A tyrosine stands out on the helical face of this target, a bacteriocin immunity protein from Enterococcus, with greasy side chains beside it and acidic ones farther along its helix. The binder is a nanobody, numbered sequentially along its chain. Every structure and outcome here is computed, and none is measured.

Target sequence: MEDKKEKLFDLIANAYNSKSYNNVEVKEGFLQDAKKIREDKPYPEIIISVYKHLSKLKAEERININEIKYLMEFIKEDYTKLSAKELRKYDIGHGAMSMPYIF

Starting nanobody: QVQLVESGGGLVQAGGSLRLSCAASGFNLLNSVEAWYRQAPGKEREWVAAITFVNGATRYADSVKGRFTISRDNAKNTVYLQMNSLKPEDTAVYYCNVSRRRYGRPTENYWGQGTQVTVSA

Folding the sequences together gives this model.
């Protein structure tokens, strides 16, 4: 788990630092996601938050930007395995379950 | 290419203040720690203060606590060191440093050229 969070942190940092897009809201969201890792928040909470920020990008950005693609690929299996209870617990009022499926 | 440029050094009387700036280009390093170091003639380089990019957490050497403040302006990609109540022993060349840690890789370090701070009695 700790190794997984550290790998996720690096992927979030790459997405934040990418010069291939300039969405300020999403980049600020990735900064908050990285903070959650350093605050040792539960892993489900973090990947739900990352998913929400990824879903705000344009579809072409998710398809064409390597840093974004790698981040999406990393969380895909773990996000897909989240129980309905975990999704309800960490997504209340923020809309991840109402977003289009991006994987 | 990461580049760091310090400015704001100079000559000041004891008890005075200076603000150092470190302007960065070529980075937005979410996984970085930005720091100030100093080196007096004939002495080893010593750490002064640090700020962690992701959460803004600050740390200070005991010799400067309560007198120096490190801060960051993300819009300008600039780190500041506000130095108050300066003493002659603060005289040194001050260096900006960025260290970046990535999983499975050696720590990267980037250094500026230094700026002279001289505190006269």
């Amino acid at each position: 788990m700790e190794d997984k969070k550290e790998k996720l942190f690096d992927l979030i940092a790459n997405a934040y630092n990418s010069k291939s897009y300039n969405n300020v809201e999403v980049k600020e969201g990735f900064l908050q996601d990285a903070k959650k890792i350093r605050e040792d928040k539960p892993y489900p909470e973090i990947i739900i938050s990352v998913y929400k920020h990824l879903s705000k990008l344009k579809a072409e950005e998710r398809i064409n930007i390597n840093e974004i693609k790698y981040l999406m690929e990393f969380i895909k299996e773990d996000y897909t395995k989240l129980s309905a209870k975990e999704l309800r617990k960490y997504d209340i009022g923020h809309g991840a379950m109402s977003m289009p499926y991006i994987f | 290419q990461v580049q760091l440029v310090e400015s704001g050094g100079g000559l000041v009387q004891a008890g005075g203040s200076l603000r150092l700036s470190c302007a960065a280009s070529g980075f937005n390093l979410l996984n970085s720690v930005e720091a100030w170091y100093r080196q007096a003639p004939g002495k080893e380089r010593e750490w002064v203060a640090a700020i962690t990019f992701v959460n803004g957490a600050t740390r200070y050497a005991d010799s400067v606590k309560g007198r120096f403040t490190i801060s960051r302006d993300n819009a300008k990609n600039t780190v500041y060191l506000q130095m108050n109540s300066l003493k002659p022993e603060d005289t040194a060349v001050y260096y900006c440093n960025v260290s970046r840690r990535r999983y499975g890789r050696p720590t990267e370090n980037y250094w500026g050229q230094g700026t002279q701070v001289t505190v006269s009695a």

In the starting model, the binder's CDR1 loop rests Leu30 on the target's Ile12, Ala13, Tyr16, Leu31 and Ala34. From CDR2, Phe53 meets the target's Tyr16, while Val54 meets Phe9, Ala34 and Lys35. From CDR3, Tyr103 lies along the target's Asp3, Glu6 and Lys7, hydrogen bonding to Asp3 and, through its backbone, to Asp10.

Edits always refer to the binder. Each design is built on and compared with the current lead, initially the starting nanobody.

## Design 1

Would leucine 29 to serine, valine 54 to tryptophan and arginine 102 to histidine compromise the binder's hold? Yes, the predicted hold loosens.

Leu29 and Arg102 only graze the target's Asn17 and Asp10, respectively, whereas Val54 sits against its Phe9, Ala34 and Lys35. Tryptophan may crowd that spot, but the variant has no reliable pose, and no edit can be singled out. The current lead stays.

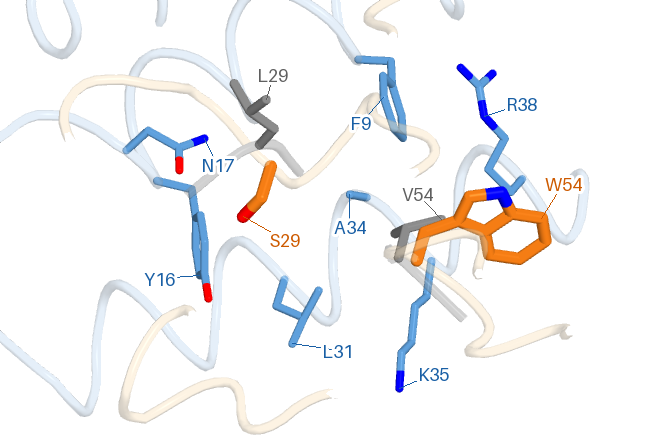
Valine 54 to tryptophan and leucine 29 to serine near the target's Phe9, Asn17 and Lys35, with old side chains gray, new ones orange and target residues blue. In every panel, a dashed line is a polar contact in that particular model; the description keeps to bonds found in a majority of the models.

## Design 2

Is a variant with leucine 30 to phenylalanine, asparagine 31 to serine and tyrosine 103 to threonine better, worse or tied? Worse, by prediction.

These edits disturb Leu30 in the target's hydrophobic patch, Asn31 against its Phe9 and Ala13, and Tyr103 along its Asp3, Glu6 and Lys7. Any could matter, and the new contacts are too uncertain to read. None is kept.

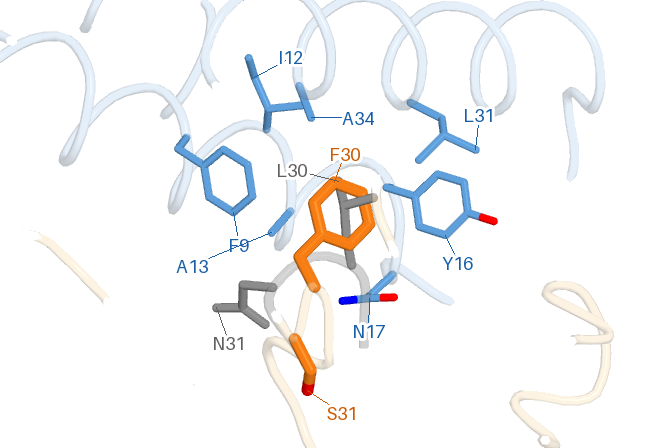
Leucine 30 to phenylalanine and asparagine 31 to serine, with the target's Phe9, Ala13, Tyr16 and Leu31.

## Design 3

Are leucine 29 to glutamine, phenylalanine 53 to isoleucine and valine 54 to tyrosine bad news for binding? Yes, predicted binding suffers.

Leu29 has little contact to lose. In CDR2, however, a ring leaves the target's Tyr16 and another appears near its Phe9, plausibly mismatching both surfaces. No convincing pose emerges to support that idea, and the edits are dropped.

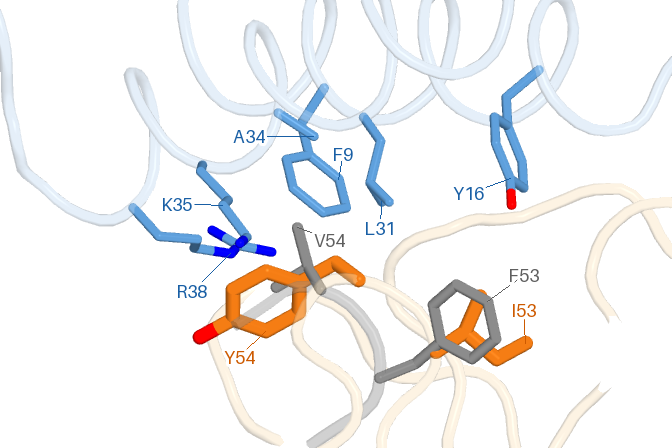
Valine 54 to tyrosine and phenylalanine 53 to isoleucine, with the target's Phe9, Tyr16 and Lys35.

## Design 4

Is affinity likely to rise or fall with asparagine 28 to aspartate, phenylalanine 53 to tryptophan and tyrosine 103 to tryptophan? It is predicted to fall.

Asn28, against the target's Asn17, becomes charged. The rings at the target's Tyr16 and Glu6 both grow, and position 103 loses the hydroxyl suited to bonding with Asp3. With the variant's placement uncertain, these effects cannot be separated. The current lead stands.

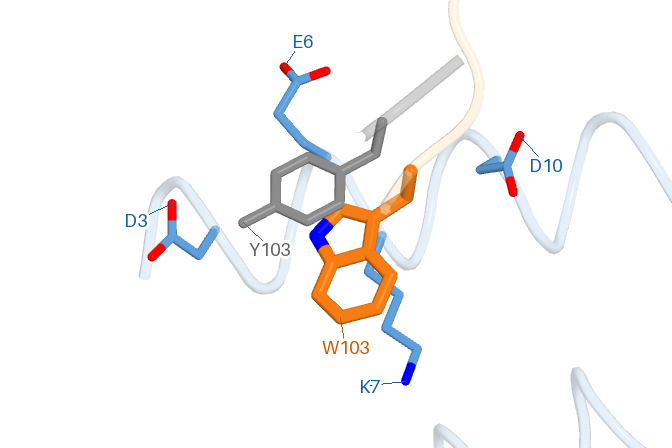
Tyrosine 103 to tryptophan beside the target's Asp3, Glu6, Lys7 and Asp10.

## Design 5

Does tyrosine 103 to arginine weaken or strengthen the grip? It weakens the computed grip.

A positive charge might seem suited to the target's Asp3, Glu6 and Asp10, yet the variant finds no dependable pose. Tyrosine's flat ring probably fits this stretch better than a flexible chain, and the target's Lys7 may repel arginine. Tyr103 stays.

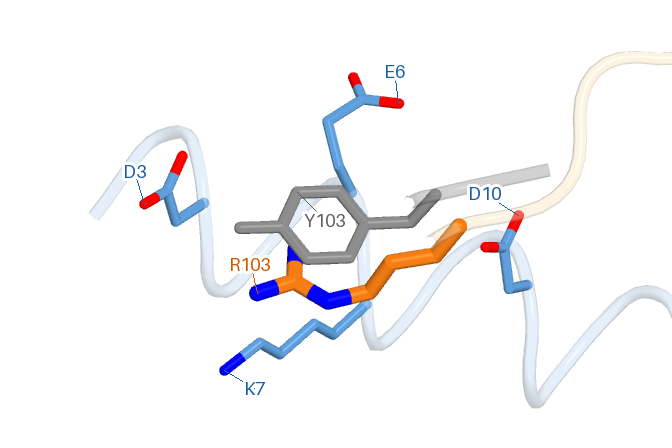
Tyrosine 103 to arginine, laid onto the earlier design's pose, near the target's Asp3, Glu6, Lys7 and Asp10.

## Design 6

Would tyrosine 103 to threonine, alone, compromise the hold? Yes, the model suggests so.

Threonine keeps a hydroxyl but is probably too short to span the target's Asp3, Glu6 and Lys7, and its pose is unresolved. This edit could account for the setback in design 2, though that does not clear its companions. It is discarded.

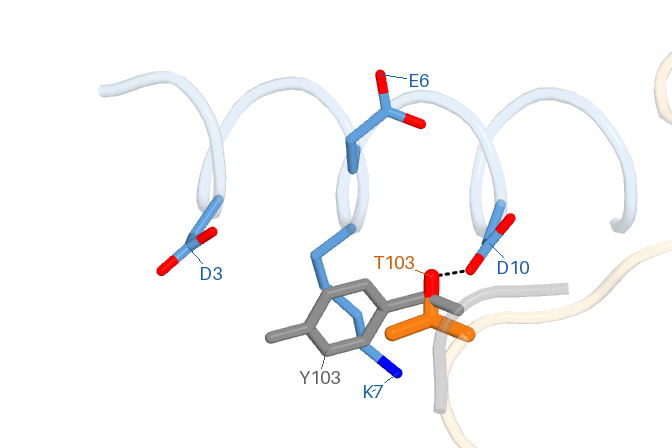
Tyrosine 103 to threonine beside the target's Asp3, Glu6, Lys7 and Asp10.

## Design 7

Better, worse or tied: where does leucine 29 to valine land? The prediction is roughly a tie.

Leu29 only brushes the target's Asn17, so shortening it plausibly costs little. The variant lacks a trustworthy pose, however, making this weak evidence of tolerance. Leucine remains.

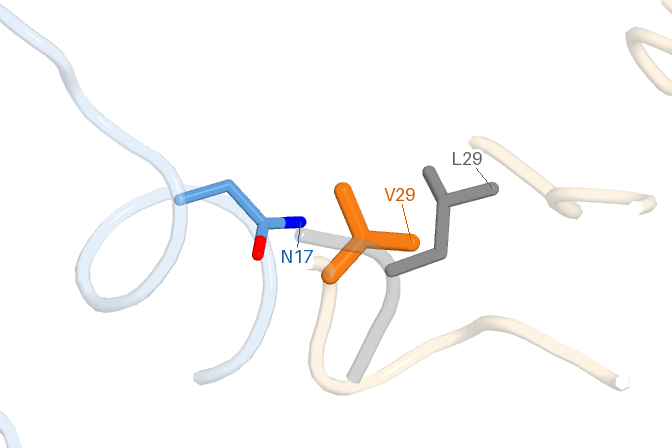
Leucine 29 to valine near the target's Asn17.

## Design 8

Is glutamate 108 to alanine bad news? Yes, binding is expected to suffer.

Glu108, in CDR3, has no lasting contact with the target, and the variant cannot be placed with confidence. Contacts do not explain this result; an effect on loop shape is one possibility. Glutamate is retained.

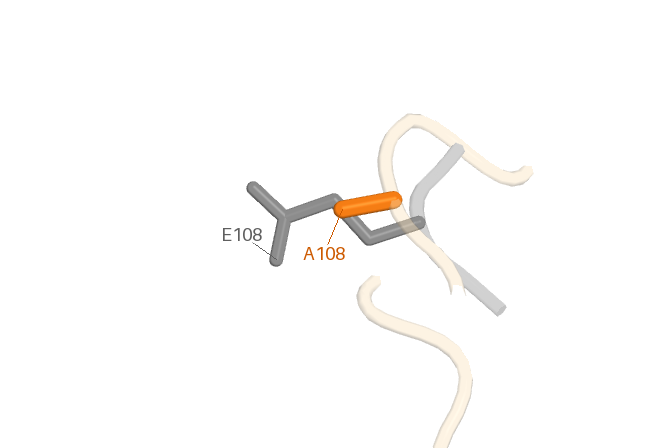
Glutamate 108 to alanine, with no target residue close enough to draw.

## Design 9

Do leucine 30 to isoleucine, phenylalanine 53 to asparagine and valine 54 to methionine gain or lose affinity? They are predicted to lose it.

All alter the binder's cover over the target's Phe9, Tyr16, Leu31 and Ala34. Isoleucine branches earlier than leucine, asparagine is small and polar, and methionine is longer than valine. Any might spoil the fit, but no clear pose shows which. The current lead is unchanged.

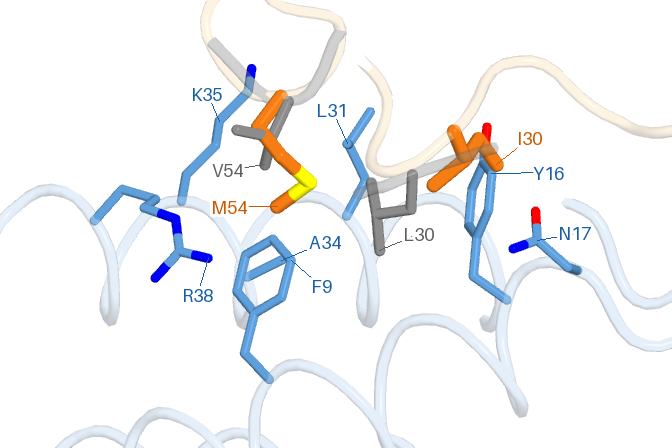
Leucine 30 to isoleucine and valine 54 to methionine, laid onto the earlier design's pose, with the target's Phe9, Tyr16, Leu31 and Ala34.

## Design 10

Do arginine 102 to tyrosine and tyrosine 103 to phenylalanine weaken or strengthen the grip? They strengthen it in the model.

Tyr102 rests on the target's Asp10, which arginine only skimmed. Phe103 keeps contact with Glu6 but gives up Asp3, Lys7 and the backbone bond to Asp10. In CDR1, Phe27 reaches the target's Lys19, and Asn31 and the backbone of Leu30 hydrogen bond to its Asn17, although Asn31 leaves Phe9.

The gain may reflect this wider resettling, and neither edit can claim it alone. This becomes the current lead.

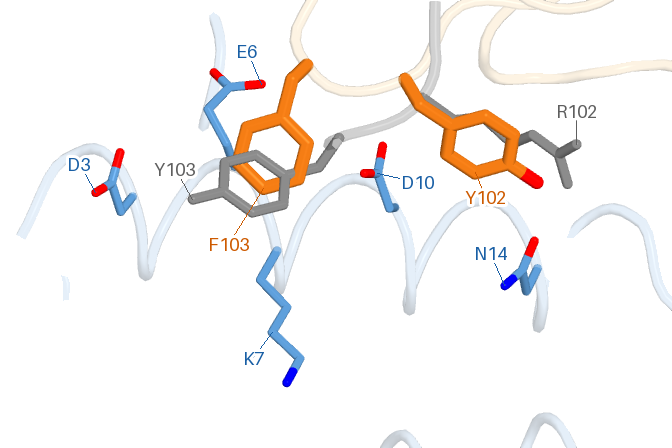
Tyrosine 103 to phenylalanine and arginine 102 to tyrosine, with the target's Glu6, Asp10 and Asn14.

## Design 11

Would phenylalanine 27 to tyrosine, asparagine 28 to glutamine and tyrosine 102 to arginine compromise the hold? Unlikely; the predicted hold tightens.

Gln28 hydrogen bonds to the target's Tyr16, which the shorter asparagine hardly reached. Tyr27 keeps the target's Lys19 but leaves Asn17, where the binder's Leu29 now settles. Arg102 again only skims Asp10. Glutamine's reach is a plausible contributor, though untested alone. All three edits pass into the current lead.

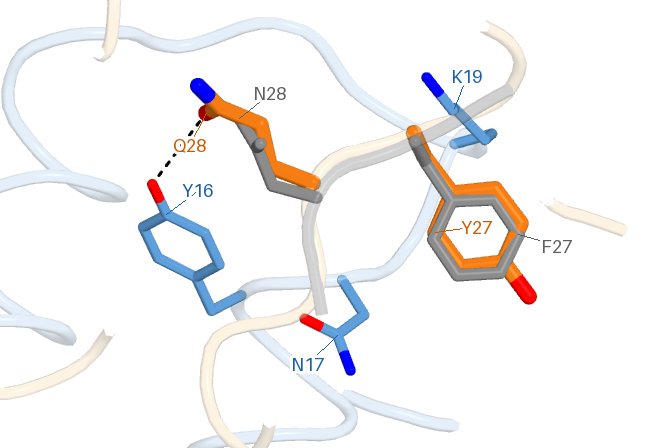
Phenylalanine 27 to tyrosine and asparagine 28 to glutamine, with the target's Tyr16, Asn17 and Lys19.

## Design 12

Is the variant with tyrosine 27 to glycine, asparagine 55 to aspartate and arginine 102 to tyrosine better, worse or tied? Better, as computed.

Gly27 gives up the target's Lys19, suggesting that contact is dispensable. Asp55 lightly touches the target's oppositely charged Arg38, where asparagine had no regular partner. Tyr102 returns to the target's Asp10 and hydrogen bonds to Asn14. Credit cannot be divided, and the set becomes the current lead.

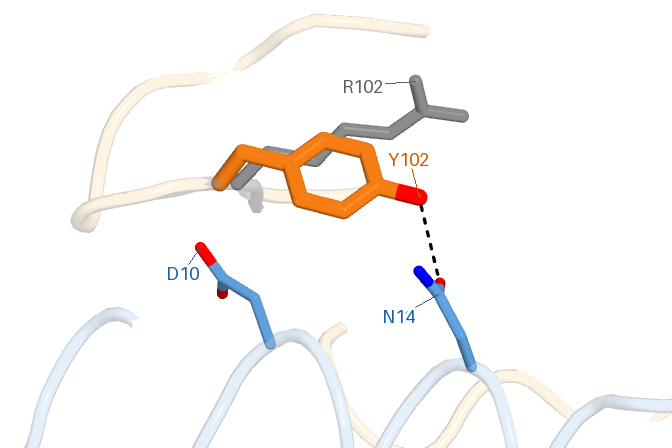
Arginine 102 to tyrosine beside the target's Asp10 and Asn14.

## Design 13

Is phenylalanine 53 to valine bad news for binding? Yes, predicted binding suffers badly.

Phe53 lies against the target's Tyr16, while valine holds no steady contact at all. This lone edit suggests that being hydrophobic is not enough here: the side chain also needs reach and a broad face. Phe53 stays.

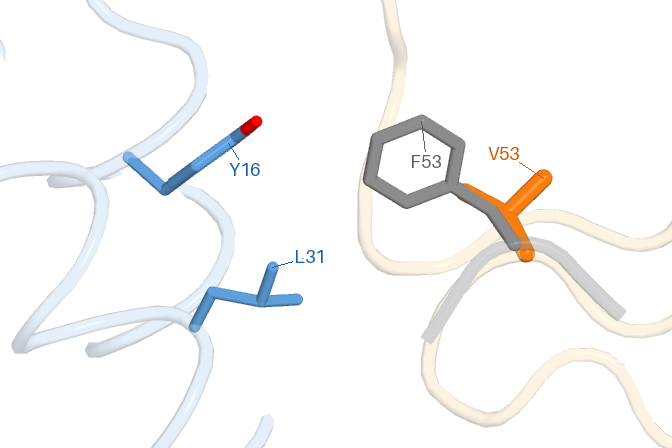
Phenylalanine 53 to valine near the target's Tyr16 and Leu31.

## Design 14

Is valine 54 to alanine likely to gain or lose affinity? A large loss is predicted.

Alanine still touches the target's Phe9 but loses Ala34 and Lys35. Elsewhere, the binder's Asp55 settles against Arg38, and its Arg100 loses a hydrogen bond to Asn14. Valine's branches probably fill a space between the target's helices that alanine leaves open. Val54 is kept.

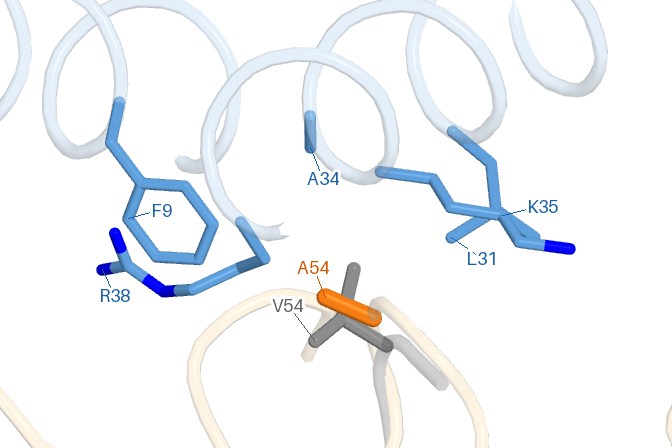
Valine 54 to alanine among the target's Phe9, Leu31, Ala34 and Lys35.

## Design 15

Do leucine 29 to aspartate, phenylalanine 103 to leucine and glycine 104 to leucine weaken or strengthen the grip? They weaken the modelled grip sharply.

Leu29's contact with the target's Asn17 is at stake, as is the Phe103 ring, by now lying on Glu6 and Lys7 with its backbone bonded to Asp10. Gly104 has no regular contact but may let CDR3 turn. No credible pose survives to separate these causes, and the current lead stays.

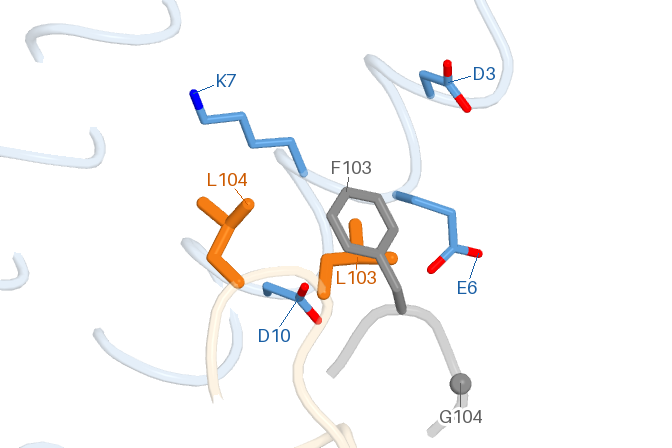
Phenylalanine 103 to leucine and glycine 104 to leucine, laid onto the earlier design's pose, near the target's Glu6, Lys7 and Asp10.

## Design 16

Would asparagine 31 to tryptophan, valine 54 to glutamate and arginine 100 to tyrosine compromise the hold? Yes, severely, according to the prediction.

Asn31 touches the target's Ala13 and bonds to Asn17, while Arg100 bonds to Asn14. Tryptophan may crowd the helix, and glutamate brings charge to the greasy spot by the target's Phe9. These remain guesses, since the binder's placement is unresolved. Nothing carries forward.

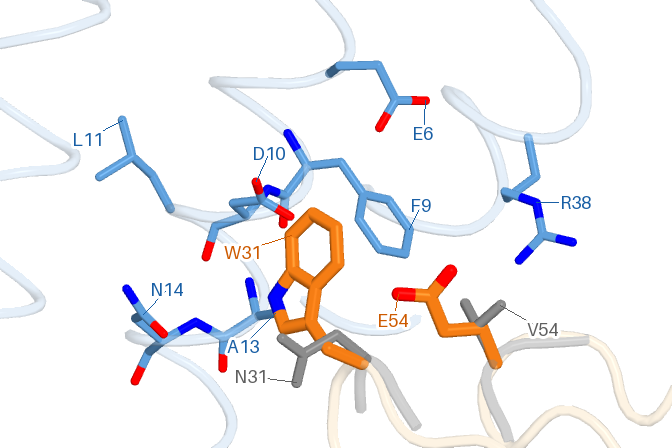
Valine 54 to glutamate and asparagine 31 to tryptophan, laid onto the earlier design's pose, near the target's Phe9, Ala13 and Arg38.

## Design 17

Better, worse or tied: where does arginine 100 to isoleucine land? It is predicted to be better.

Arginine's hydrogen bond to the target's Asn14 disappears, and isoleucine makes no lasting contact in exchange. The binder's Phe103 gains the target's Asp3, while Tyr102 comes away from Asp10. These contacts do not readily explain the gain; isoleucine may help shape CDR3. This becomes the current lead.

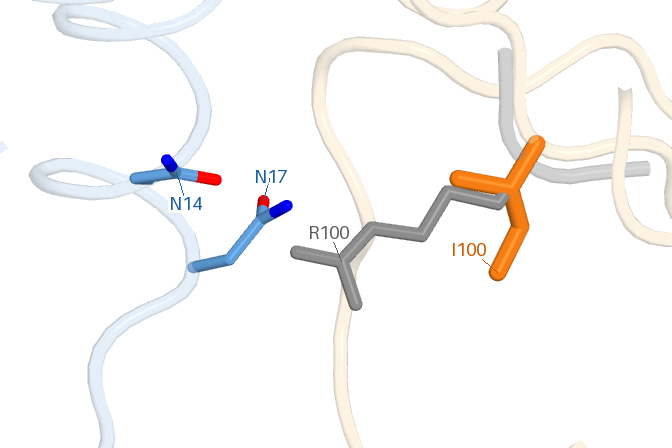
Arginine 100 to isoleucine near the target's Asn14 and Asn17.

## Design 18

Is phenylalanine 103 to tyrosine bad news? No, predicted binding is about the same.

Both rings lie along the target's Asp3, Glu6 and Lys7 and keep the backbone bond to Asp10. Tyrosine adds a hydrogen bond to Asp3 without evident benefit, perhaps because it merely replaces bonds to water. Phe103 stays.

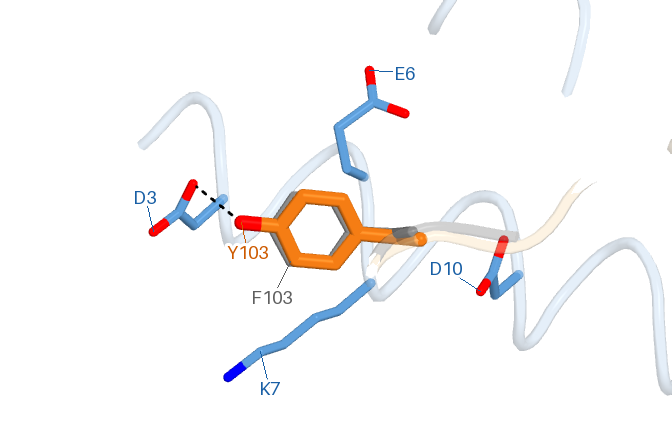
Phenylalanine 103 to tyrosine beside the target's Asp3, Glu6, Lys7 and Asp10.

## What the target wants

Design 17 is the best overall, predicted to bind far better than the start, with a confidently modelled interface. It differs from the start by Gly27, Gln28, Asp55, Ile100, Tyr102 and Phe103.

Final sequence: QVQLVESGGGLVQAGGSLRLSCAASGGQLLNSVEAWYRQAPGKEREWVAAITFVDGATRYADSVKGRFTISRDNAKNTVYLQMNSLKPEDTAVYYCNVSIRYFGRPTENYWGQGTQVTVSA

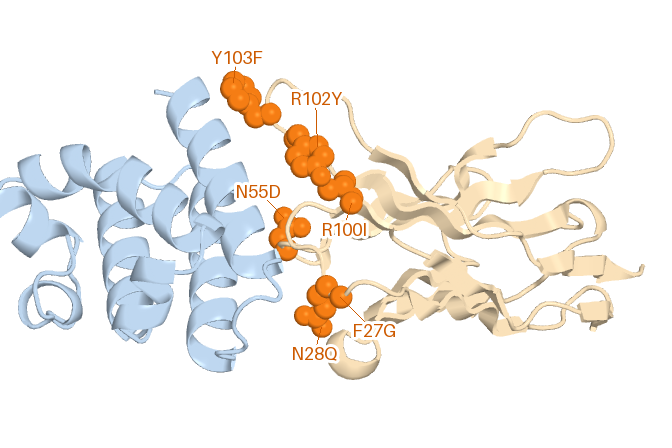
The whole final complex, with the target pale blue, the binder pale orange and side chains that differ from the start as orange spheres.

The predictions favor close hydrophobic cover over the target's Phe9, Ala13, Tyr16, Leu31 and Ala34. The binder supplies it with Leu30, a broad ring at 53 and a compact, branched valine at 54. Single edits support the latter two, while Leu30's importance is inferred mainly from its contacts.

At the edge of that patch, the favored design hydrogen bonds to the target's Tyr16 through Gln28 and to its Asn17 through Asn31 and the Leu30 backbone, with Leu29 alongside. Against the target's Asp3, Glu6 and Lys7, the predictions favor phenylalanine or tyrosine at binder position 103, its backbone bonded to Asp10. Away from steady contact, they prefer isoleucine to arginine at 100 and glutamate to alanine at 108.

They argue against shrinking binder positions 53 or 54 and against arginine or threonine at 103. Larger or charged residues at 54 also fare poorly, though only alongside other edits. On this surface, a well-fitted shape appears to count for more than an extra charge or hydrogen bond.